Designing a minibinder against an AsnC/Lrp family protein

The target is the transcription regulator AsnC/Lrp ligand binding domain-containing protein from Actinomycetes.

Target sequence: MILGYHARIDPSMIGRAFEVHVEFELADQGKDTVEAFEAALVAFEQVVEARRMFGRPDYLALVAVADLPTYEQFMTRQLMALPGLGRLQSRFAMKTIKSEILST

Starting minibinder: SLSEEVLKELKELFKEFVKIFPGDANDPKSPLYAARILFKAAQKKKDKRYGLQFLFALARALERNRDKISEEEYERYAAKIERLLREIEAQQ

Predicted complex (target, then binder):
């Protein structure tokens, strides 16, 4: 029965095939700066997950964009302008071995 | 640092967005909610980075609400955001 078949959104079909895990360490951890950093980070459409970590790094985010050149522009123009940022490190997956489909 | 003239323009643009997208202003998950936090930080610190992040949040709010405004309105707000981004980047 074709009517029971559900279409799945493939990230590659919506221009989000390129995923980067981004590590952030804050140089300025004043309360107002942390609040502004978190607000800015979560406002980005390209950021699909963001977590404040115990230990290092201070934050771990998952960024999904179309390709590496698009990521480079987003990173240099927008992420590197985040307030309080001390260090940013981009981590590129070599291979995805297992992935849980994002629940809605 | 952010000039008082730019801060005034940012504030007025924020007020317009709250007026035209009122539901988003009170939704903690919306970019417009984040924009309020960023604007308050920009006023306090006057650091260019808070102004840039504020405008990025408004751009996201504009995109999320594109179906609620005309194409002419969208283009006017997008152009205003772009101009302010360039102006902030030019400040010393």
């Amino acid at each position: 029965m074709i009517l029971g078949y559900h279409a799945r959104i493939d990230p590659s079909m919506i221009g989000r095939a390129f995923e980067v895990h981004v590590e952030f360490e804050l140089a300025d951890q004043g309360k107002d700066t942390v609040e502004a950093f978190e607000a800015a980070l979560v406002a980005f459409e390209q950021v699909v997950e963001a977590r404040r970590m115990f230990g290092r790094p201070d934050y771990l985010a998952l960024v999904a964009v179309a390709d590496l050149p698009t990521y480079e522009q987003f990173m240099t123009r927008q992420l590197m302008a985040l307030p309080g940022l001390g260090r940013l490190q981009s981590r590129f997956a070599m291979k995805t071995i297992k992935s849980e489909i994002l629940s809605t | 640092s952010l000039s008082e003239e730019v801060l005034k323009e940012l504030k007025e643009l924020f007020k317009e967005f709250v007026k035209i997208f009122p539901g988003d202003a009170n939704d903690p998950k919306s970019p417009l909610y984040a924009a309020r936090i960023l604007f308050k930080a920009a006023q306090k610190k006057k650091d260019k980075r808070y102004g840039l992040q504020f405008l990025f949040a408004l751009a996201r709010a504009l995109e999320r609400n594109r179906d609620k405004i005309s194409e002419e309105e969208y283009e006017r707000y997008a152009a205003k955001i772009e101009r302010l981004l360039r102006e902030i980047e030019a400040q010393q």

All the structures and binding effects described here are predicted by computation, and none has been measured.

1. What happens when we change the binder's leucine 38 to serine? The leucine sits in helix 3 and rests against the target's Ala36 and Ala40. The substitution is strongly disfavored by the calculation, so the starting sequence remains the working design. The variant cannot be placed on the target with confidence, which leaves no new contacts to inspect. Two alanines one helical turn apart offer a low, nonpolar surface, and serine is probably too short and too polar to cover it as leucine does.

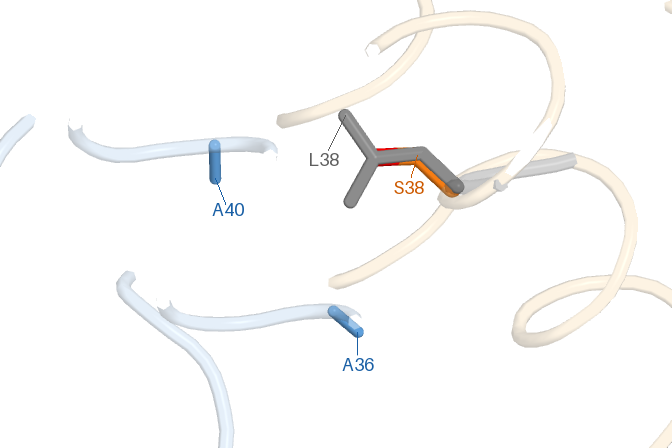
Leucine 38 to serine is overlaid on the working design's pose near target Ala36 and Ala40, with the old side chain gray, the new one orange and the target's residues blue. The close-ups each come from a single predicted structure, whose polar contacts are dashed; the text counts only contacts that most of the models share.

2. Suppose we change alanine 57 to arginine and arginine 60 to isoleucine, both in the binder's helix 4: what would you expect? Ala57 only grazes the target's Ala43, while Arg60 lies against the target's Glu45 and forms a salt bridge with it. The predicted effect is strongly negative, and neither substitution is kept. No reliable arrangement of the two proteins emerges. A long, charged arginine may not fit where a methyl group already reaches the target, or a branched isoleucine may suit position 60 poorly. Because the two come together, we cannot single out either one, or the removal of the salt bridge.

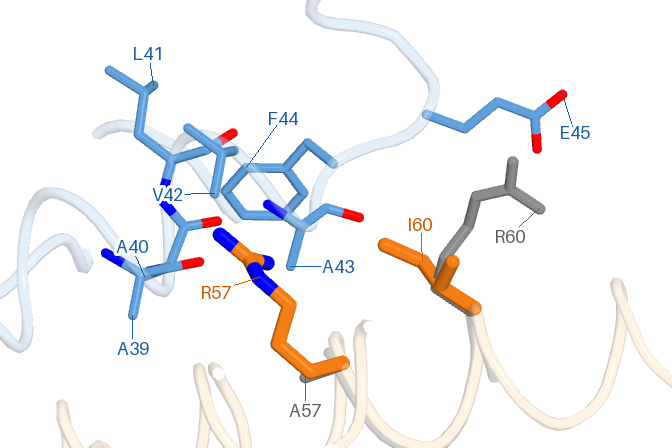
Alanine 57 to arginine and arginine 60 to isoleucine are overlaid on the working design's pose beside target Ala39 through Glu45.

3. How does the design fare if we change tyrosine 50 to glutamate? This helix 4 tyrosine hydrogen bonds to the target's Thr33 and contacts its Ala36 and Pro83. The substitution is computed to be unfavorable, and the tyrosine stays. Glu50 retains only the contact with Pro83, although the binder's Arg49 gains a hydrogen bond to the backbone of target Leu82. The aromatic ring seems to bridge a target helix and the neighboring loop, something a smaller, charged side chain does poorly.

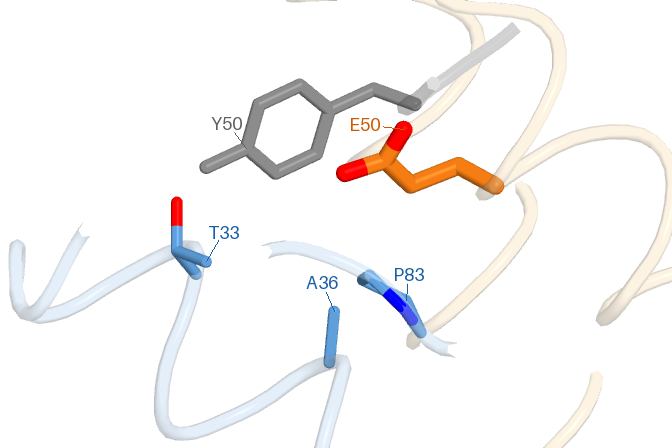
Tyrosine 50 to glutamate is shown with target Thr33, Ala36 and Pro83.

4. What about tyrosine 50 to valine, together with phenylalanine 56 to tyrosine? Tyr50 reaches the target's Thr33, Ala36 and Pro83, and Phe56, farther along helix 4, sits against the target's Phe44 and Gln78. The calculation heavily disfavors the pair, and the working design is unchanged. With no trustworthy model of the complex, we can reason only from chemistry. Valine is nonpolar but lacks the reach and hydroxyl of tyrosine, while the hydroxyl added at position 56 could be buried without a partner. Either or both may be responsible.

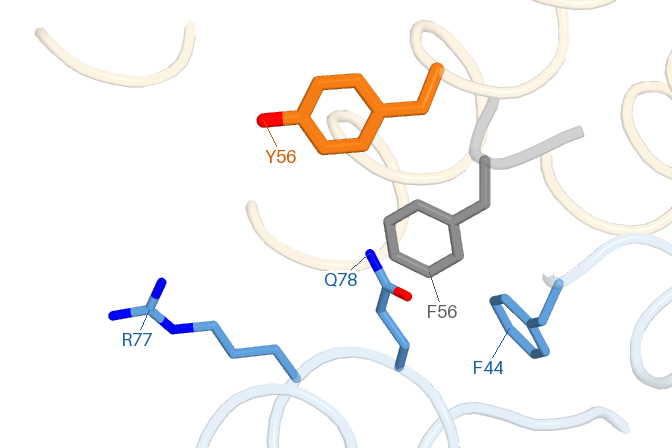
Phenylalanine 56 to tyrosine is shown near target Phe44, Arg77 and Gln78.

5. Back in helix 3, what follows from changing leucine 38 to glutamine? Recall that the leucine covers the target's Ala36 and Ala40. The predicted effect is large and negative, so Leu38 is retained. This variant finds no convincing position on the target. Unlike serine, glutamine is long enough to stand in for leucine, so the two rounds together suggest that length is not sufficient and that this patch needs a nonpolar partner.

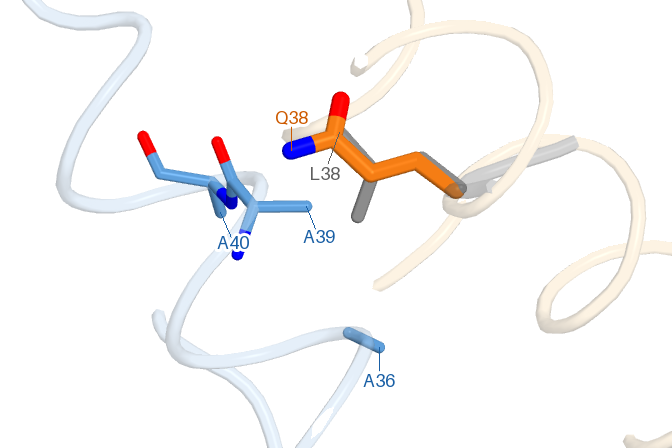
Leucine 38 to glutamine is overlaid on the working design's pose by target Ala36, Ala39 and Ala40.

6. What if we move a positive charge between helices, changing isoleucine 37 to arginine and arginine 49 to leucine? Ile37 in helix 3 touches the target's Glu35 and Ala39, and Arg49 in helix 4 touches the target's Ala81. The combination is computed to be highly unfavorable and is set aside. The binder's placement becomes too uncertain to read contacts from. You might picture Arg37 pairing with Glu35, but an exposed salt bridge may be poor compensation for the compact packing of isoleucine. The loss of Arg49 could matter as well, and this round cannot separate the two.

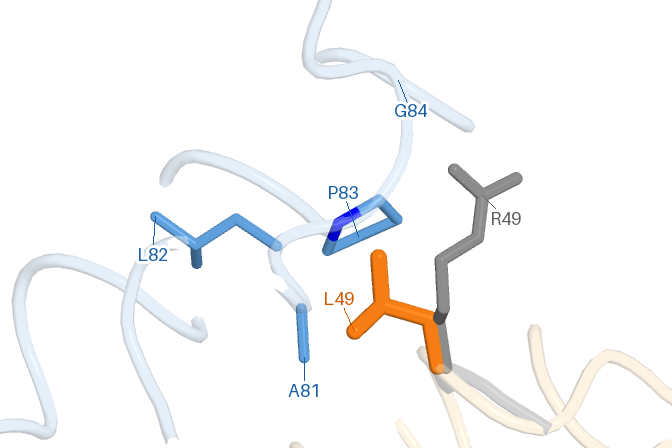
Arginine 49 to leucine is overlaid on the working design's pose next to target Ala81, Leu82, Pro83 and Gly84.

7. How does helix 4 respond to changing arginine 49 to isoleucine and glutamine 53 to valine? Arg49 meets the target's Ala81. Gln53 nestles among the target's Ala40, Ala81, Leu82 and Pro83, and hydrogen bonds to the backbone of its Gln78 and Ala81. This pair is strongly disfavored by the calculation, and we carry neither forward. No dependable binding geometry is predicted. Valine cannot make the side-chain hydrogen bonds of glutamine, but that is only one candidate explanation. Both new residues also branch close to the backbone, which tends to destabilize a helix and may crowd the target.

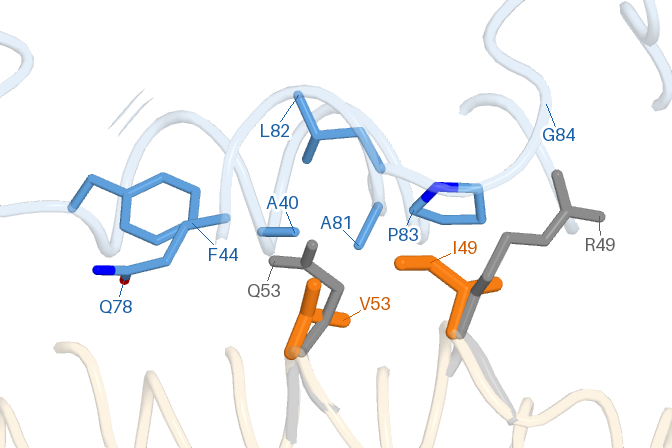
Arginine 49 to isoleucine and glutamine 53 to valine are overlaid on the working design's pose near target Ala40, Gln78 and Ala81 through Gly84.

8. What does changing phenylalanine 56 to threonine do? The ring projects from helix 4 onto the target's Phe44 and Gln78. Here the predicted effect is sharply negative, and the working design keeps its phenylalanine. The calculation cannot say with confidence where the variant sits. A small, polar threonine probably leaves bare the surface that a broad aromatic ring covers, especially at Phe44.

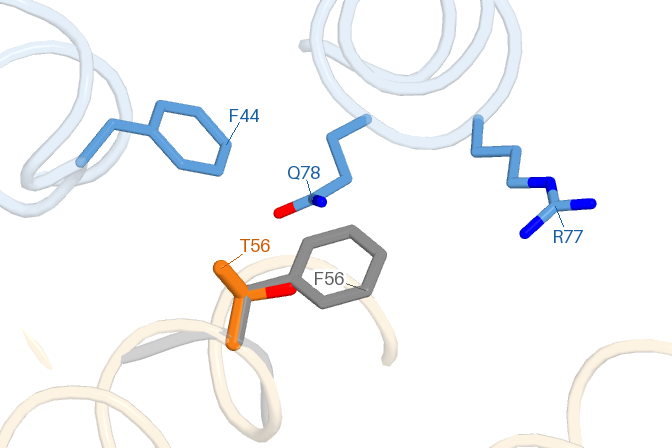
Phenylalanine 56 to threonine is overlaid on the working design's pose with target Phe44, Arg77 and Gln78.

9. What would you predict for arginine 60 to serine? This is the helix 4 arginine that leans on the target's Glu45 and forms a salt bridge with it. The substitution is favored by the calculation, and the variant becomes the working design. Ser60 hydrogen bonds to the backbone of target Ala43, and the binder's Pro31 in helix 3 now contacts the same alanine. A plausible reading is that the short side chain lets this part of the binder settle more snugly, which outweighs a flexible salt bridge.

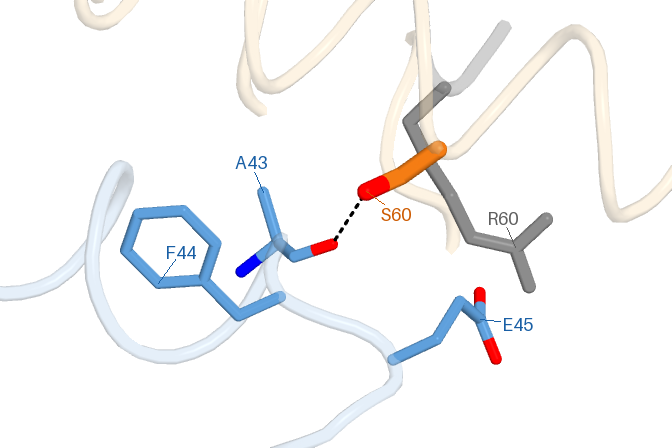
Arginine 60 to serine is shown with target Ala43, Phe44 and Glu45.

10. With Ser60 in place, what comes of changing isoleucine 37 to valine and alanine 41 to proline? Both are in helix 3, where Ile37 contacts the target's Glu35 and Ala39, and Ala41 just brushes the target's Ala36. Together they are computed to be very unfavorable, and both are dropped. Val37 keeps the same two partners, but Pro41 makes no consistent contact, the binder shifts on the target, and the salt bridge from binder Lys44 to target Asp32 disappears. Proline is the likelier culprit, since it interrupts the backbone hydrogen bonding of a helix, though it is not tested alone.

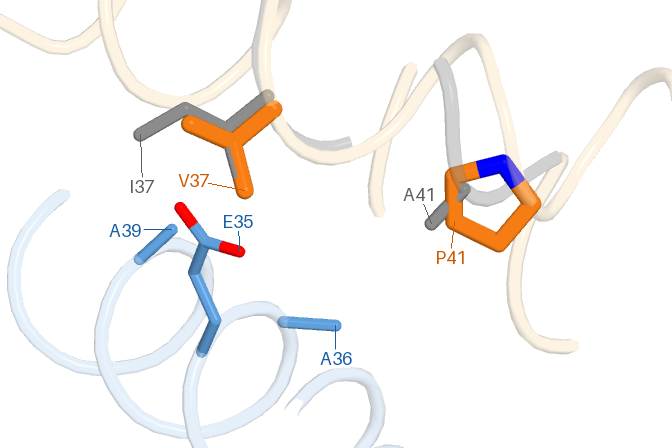
Isoleucine 37 to valine and alanine 41 to proline are shown beside target Glu35, Ala36 and Ala39.

11. And if we change alanine 34 to lysine? This small helix 3 residue lies against the target's Ala39. The calculation disfavors it by a wide margin, so Ala34 remains. No credible model of the complex results. Contact between two alanines implies that the helices pass close together, and there is probably little room for a long side chain whose charge needs water around it.

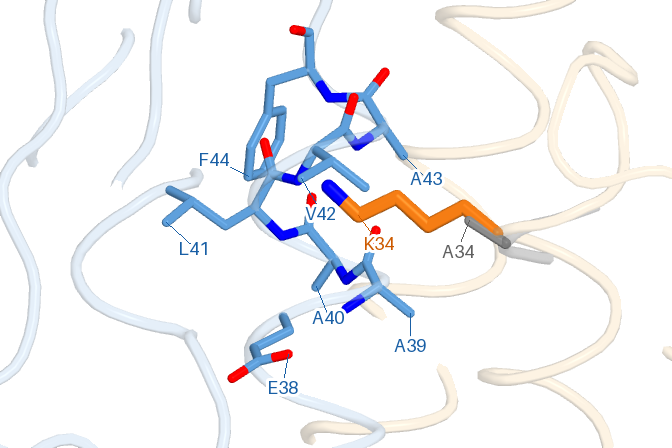
Alanine 34 to lysine is overlaid on the working design's pose along target Glu38 through Phe44.

12. Where does changing glutamine 53 to alanine and glutamate 75 to arginine take us? In the working design, Gln53 touches the target's Ala40, Leu82 and Pro83 and hydrogen bonds to the backbone of its Gln78 and Ala81. Glu75, in the binder's helix 5, has no persistent contact with the target. The predicted effect is positive, and both substitutions enter the working design. Ala53 touches only Pro83, the binder's Arg49 gains a contact with that proline, and Arg75 finds no regular partner on the target. The glutamine's hydrogen bonds are evidently dispensable here. Alanine, unlike the valine of round 7, is very small and favors a helix, so it may seat helix 4 better, but Arg75 could also contribute through overall charge or the binder's fold.

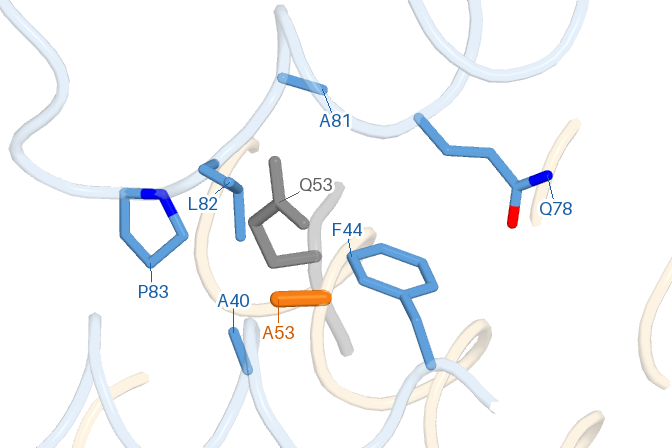
Glutamine 53 to alanine is shown among target Ala40, Gln78, Ala81, Leu82 and Pro83.

13. What is the effect of changing glutamate 71 to alanine? This helix 5 residue makes no lasting contact with the target. The substitution is computed to be about neutral, and the working design keeps Glu71. The alanine does not engage the target either, which probably explains why removing the charge matters so little.

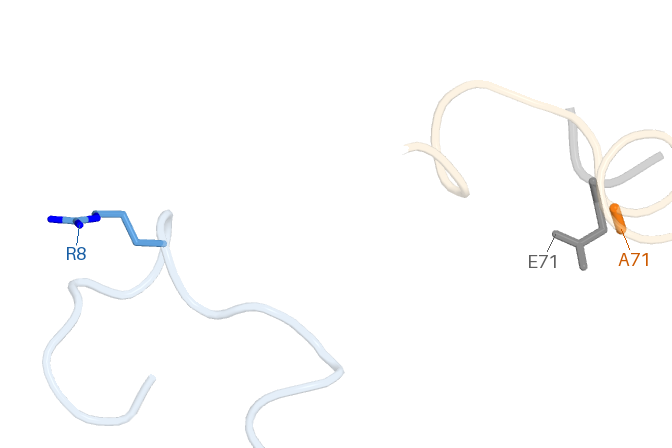
Glutamate 71 to alanine is shown with target Arg8.

14. How do phenylalanine 56 to tryptophan and aspartate 67 to glycine work out in helix 4? Phe56 now contacts the target's Met1, Phe44 and Gln78, whereas Asp67 has no stable partner on the target. The predicted effect is essentially nil, and neither substitution is adopted. Trp56 holds on to Phe44 and Gln78 but not Met1, and the contact between binder Pro31 and target Ala43 is lost. The site appears to accept a larger ring with no evident gain, although the glycine could be masking an effect.

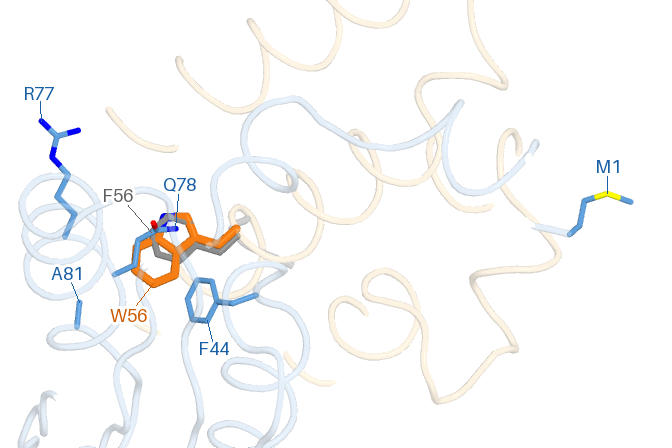
Phenylalanine 56 to tryptophan is shown with target Met1, Phe44, Arg77, Gln78 and Ala81.

15. What should we expect from serine 60 to tyrosine and tyrosine 74 to methionine? Ser60 hydrogen bonds to the backbone of target Ala43, and Tyr74 in helix 5 only skims the target's Gly4. The pair is heavily disfavored by the calculation, leaving the working design as it is. Tyr60 contacts the target's Ile9, Phe44 and Gln46 and hydrogen bonds to its Gln46 and Gln78, while Met74 makes no sustained contact. Those added interactions do not explain the result. However, the serine's hydrogen bond is gone and binder Pro31 loses touch with Ala43, so the bulky ring may prop the interface apart. The methionine may carry a cost of its own.

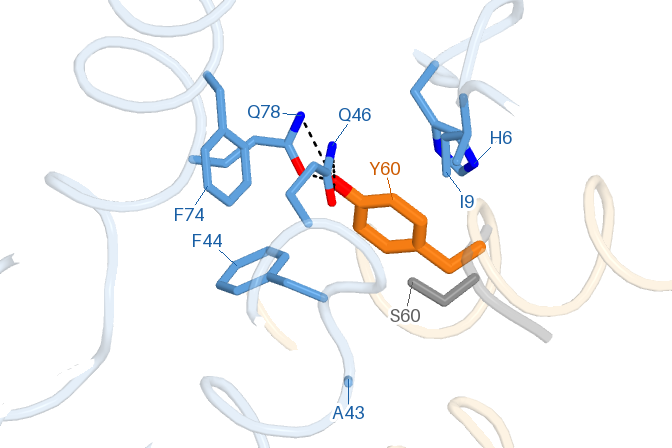
Serine 60 to tyrosine is shown near target Ile9, Ala43, Phe44, Gln46 and Gln78.

16. What happens if we reverse a charge, changing arginine 49 to glutamate? In the working design, this helix 4 arginine rests on the target's Pro83. The substitution is computed to be strongly unfavorable, and Arg49 is kept. Glu49 still touches Pro83, but the binder's position on the target changes. That contact alone cannot account for the outcome. Perhaps a negative charge is unwelcome near the loop's backbone carbonyls, one of which could accept a hydrogen bond from arginine, as round 3 suggests.

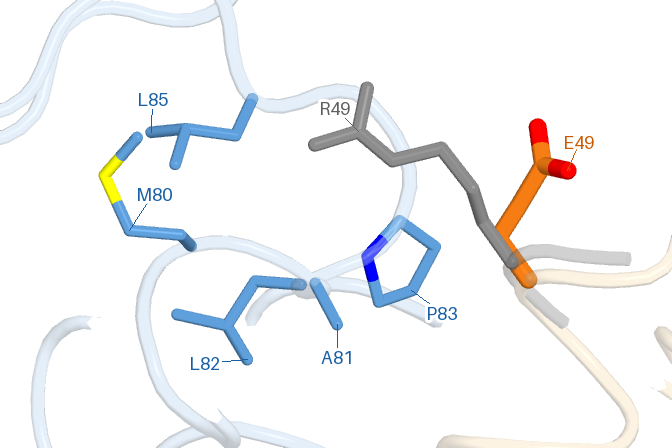
Arginine 49 to glutamate is shown beside target Met80, Ala81, Leu82, Pro83 and Leu85.

The best design overall is the one from round 12, carrying arginine 60 to serine, glutamine 53 to alanine and glutamate 75 to arginine. It is strongly favored by the calculation over the starting design, and its interface is predicted with confidence.

Final minibinder: SLSEEVLKELKELFKEFVKIFPGDANDPKSPLYAARILFKAAQKKKDKRYGLAFLFALASALERNRDKISEEEYRRYAAKIERLLREIEAQQ

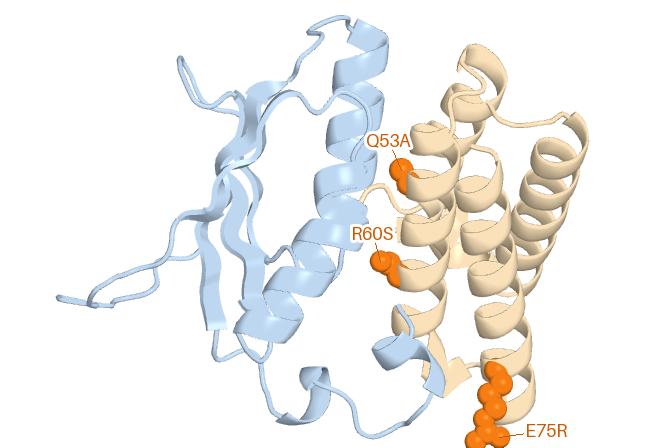
The whole final complex is shown with the target pale blue, the binder pale orange and the side chains that differ from the start as orange spheres.

So what does this target want from a binder? The predictions favor close, mostly nonpolar packing on the target's Ala36, Ala39 and Ala40. The binder's helix 3 supplies it with a small Ala34 and hydrophobic Ile37 and Leu38, flanked by Pro31 against target Ala43 and Lys44 paired with target Asp32. In helix 4, they favor Arg49, an aromatic Tyr50 and a small Ala53 around target Pro83, though the alanine is tested only alongside Arg75. Position 56 suits a large nonpolar ring against target Phe44 and Gln78, and Phe56 joins the binder's Leu85 in covering target Met1. At position 60, the preference is for a small polar residue that reaches the backbone of target Ala43.

The predictions argue against polar replacements for the binder's Leu38, threonine at position 56 and glutamate at 49 or 50, and against a long, charged side chain at 34. Less certainly, because the evidence comes from paired substitutions, they discourage proline at 41, arginine at 37 or 57, bulk at 60, and valine or isoleucine at the helix 4 positions tried. On this surface they appear to favor a snug fit over a greater number of hydrogen bonds and salt bridges.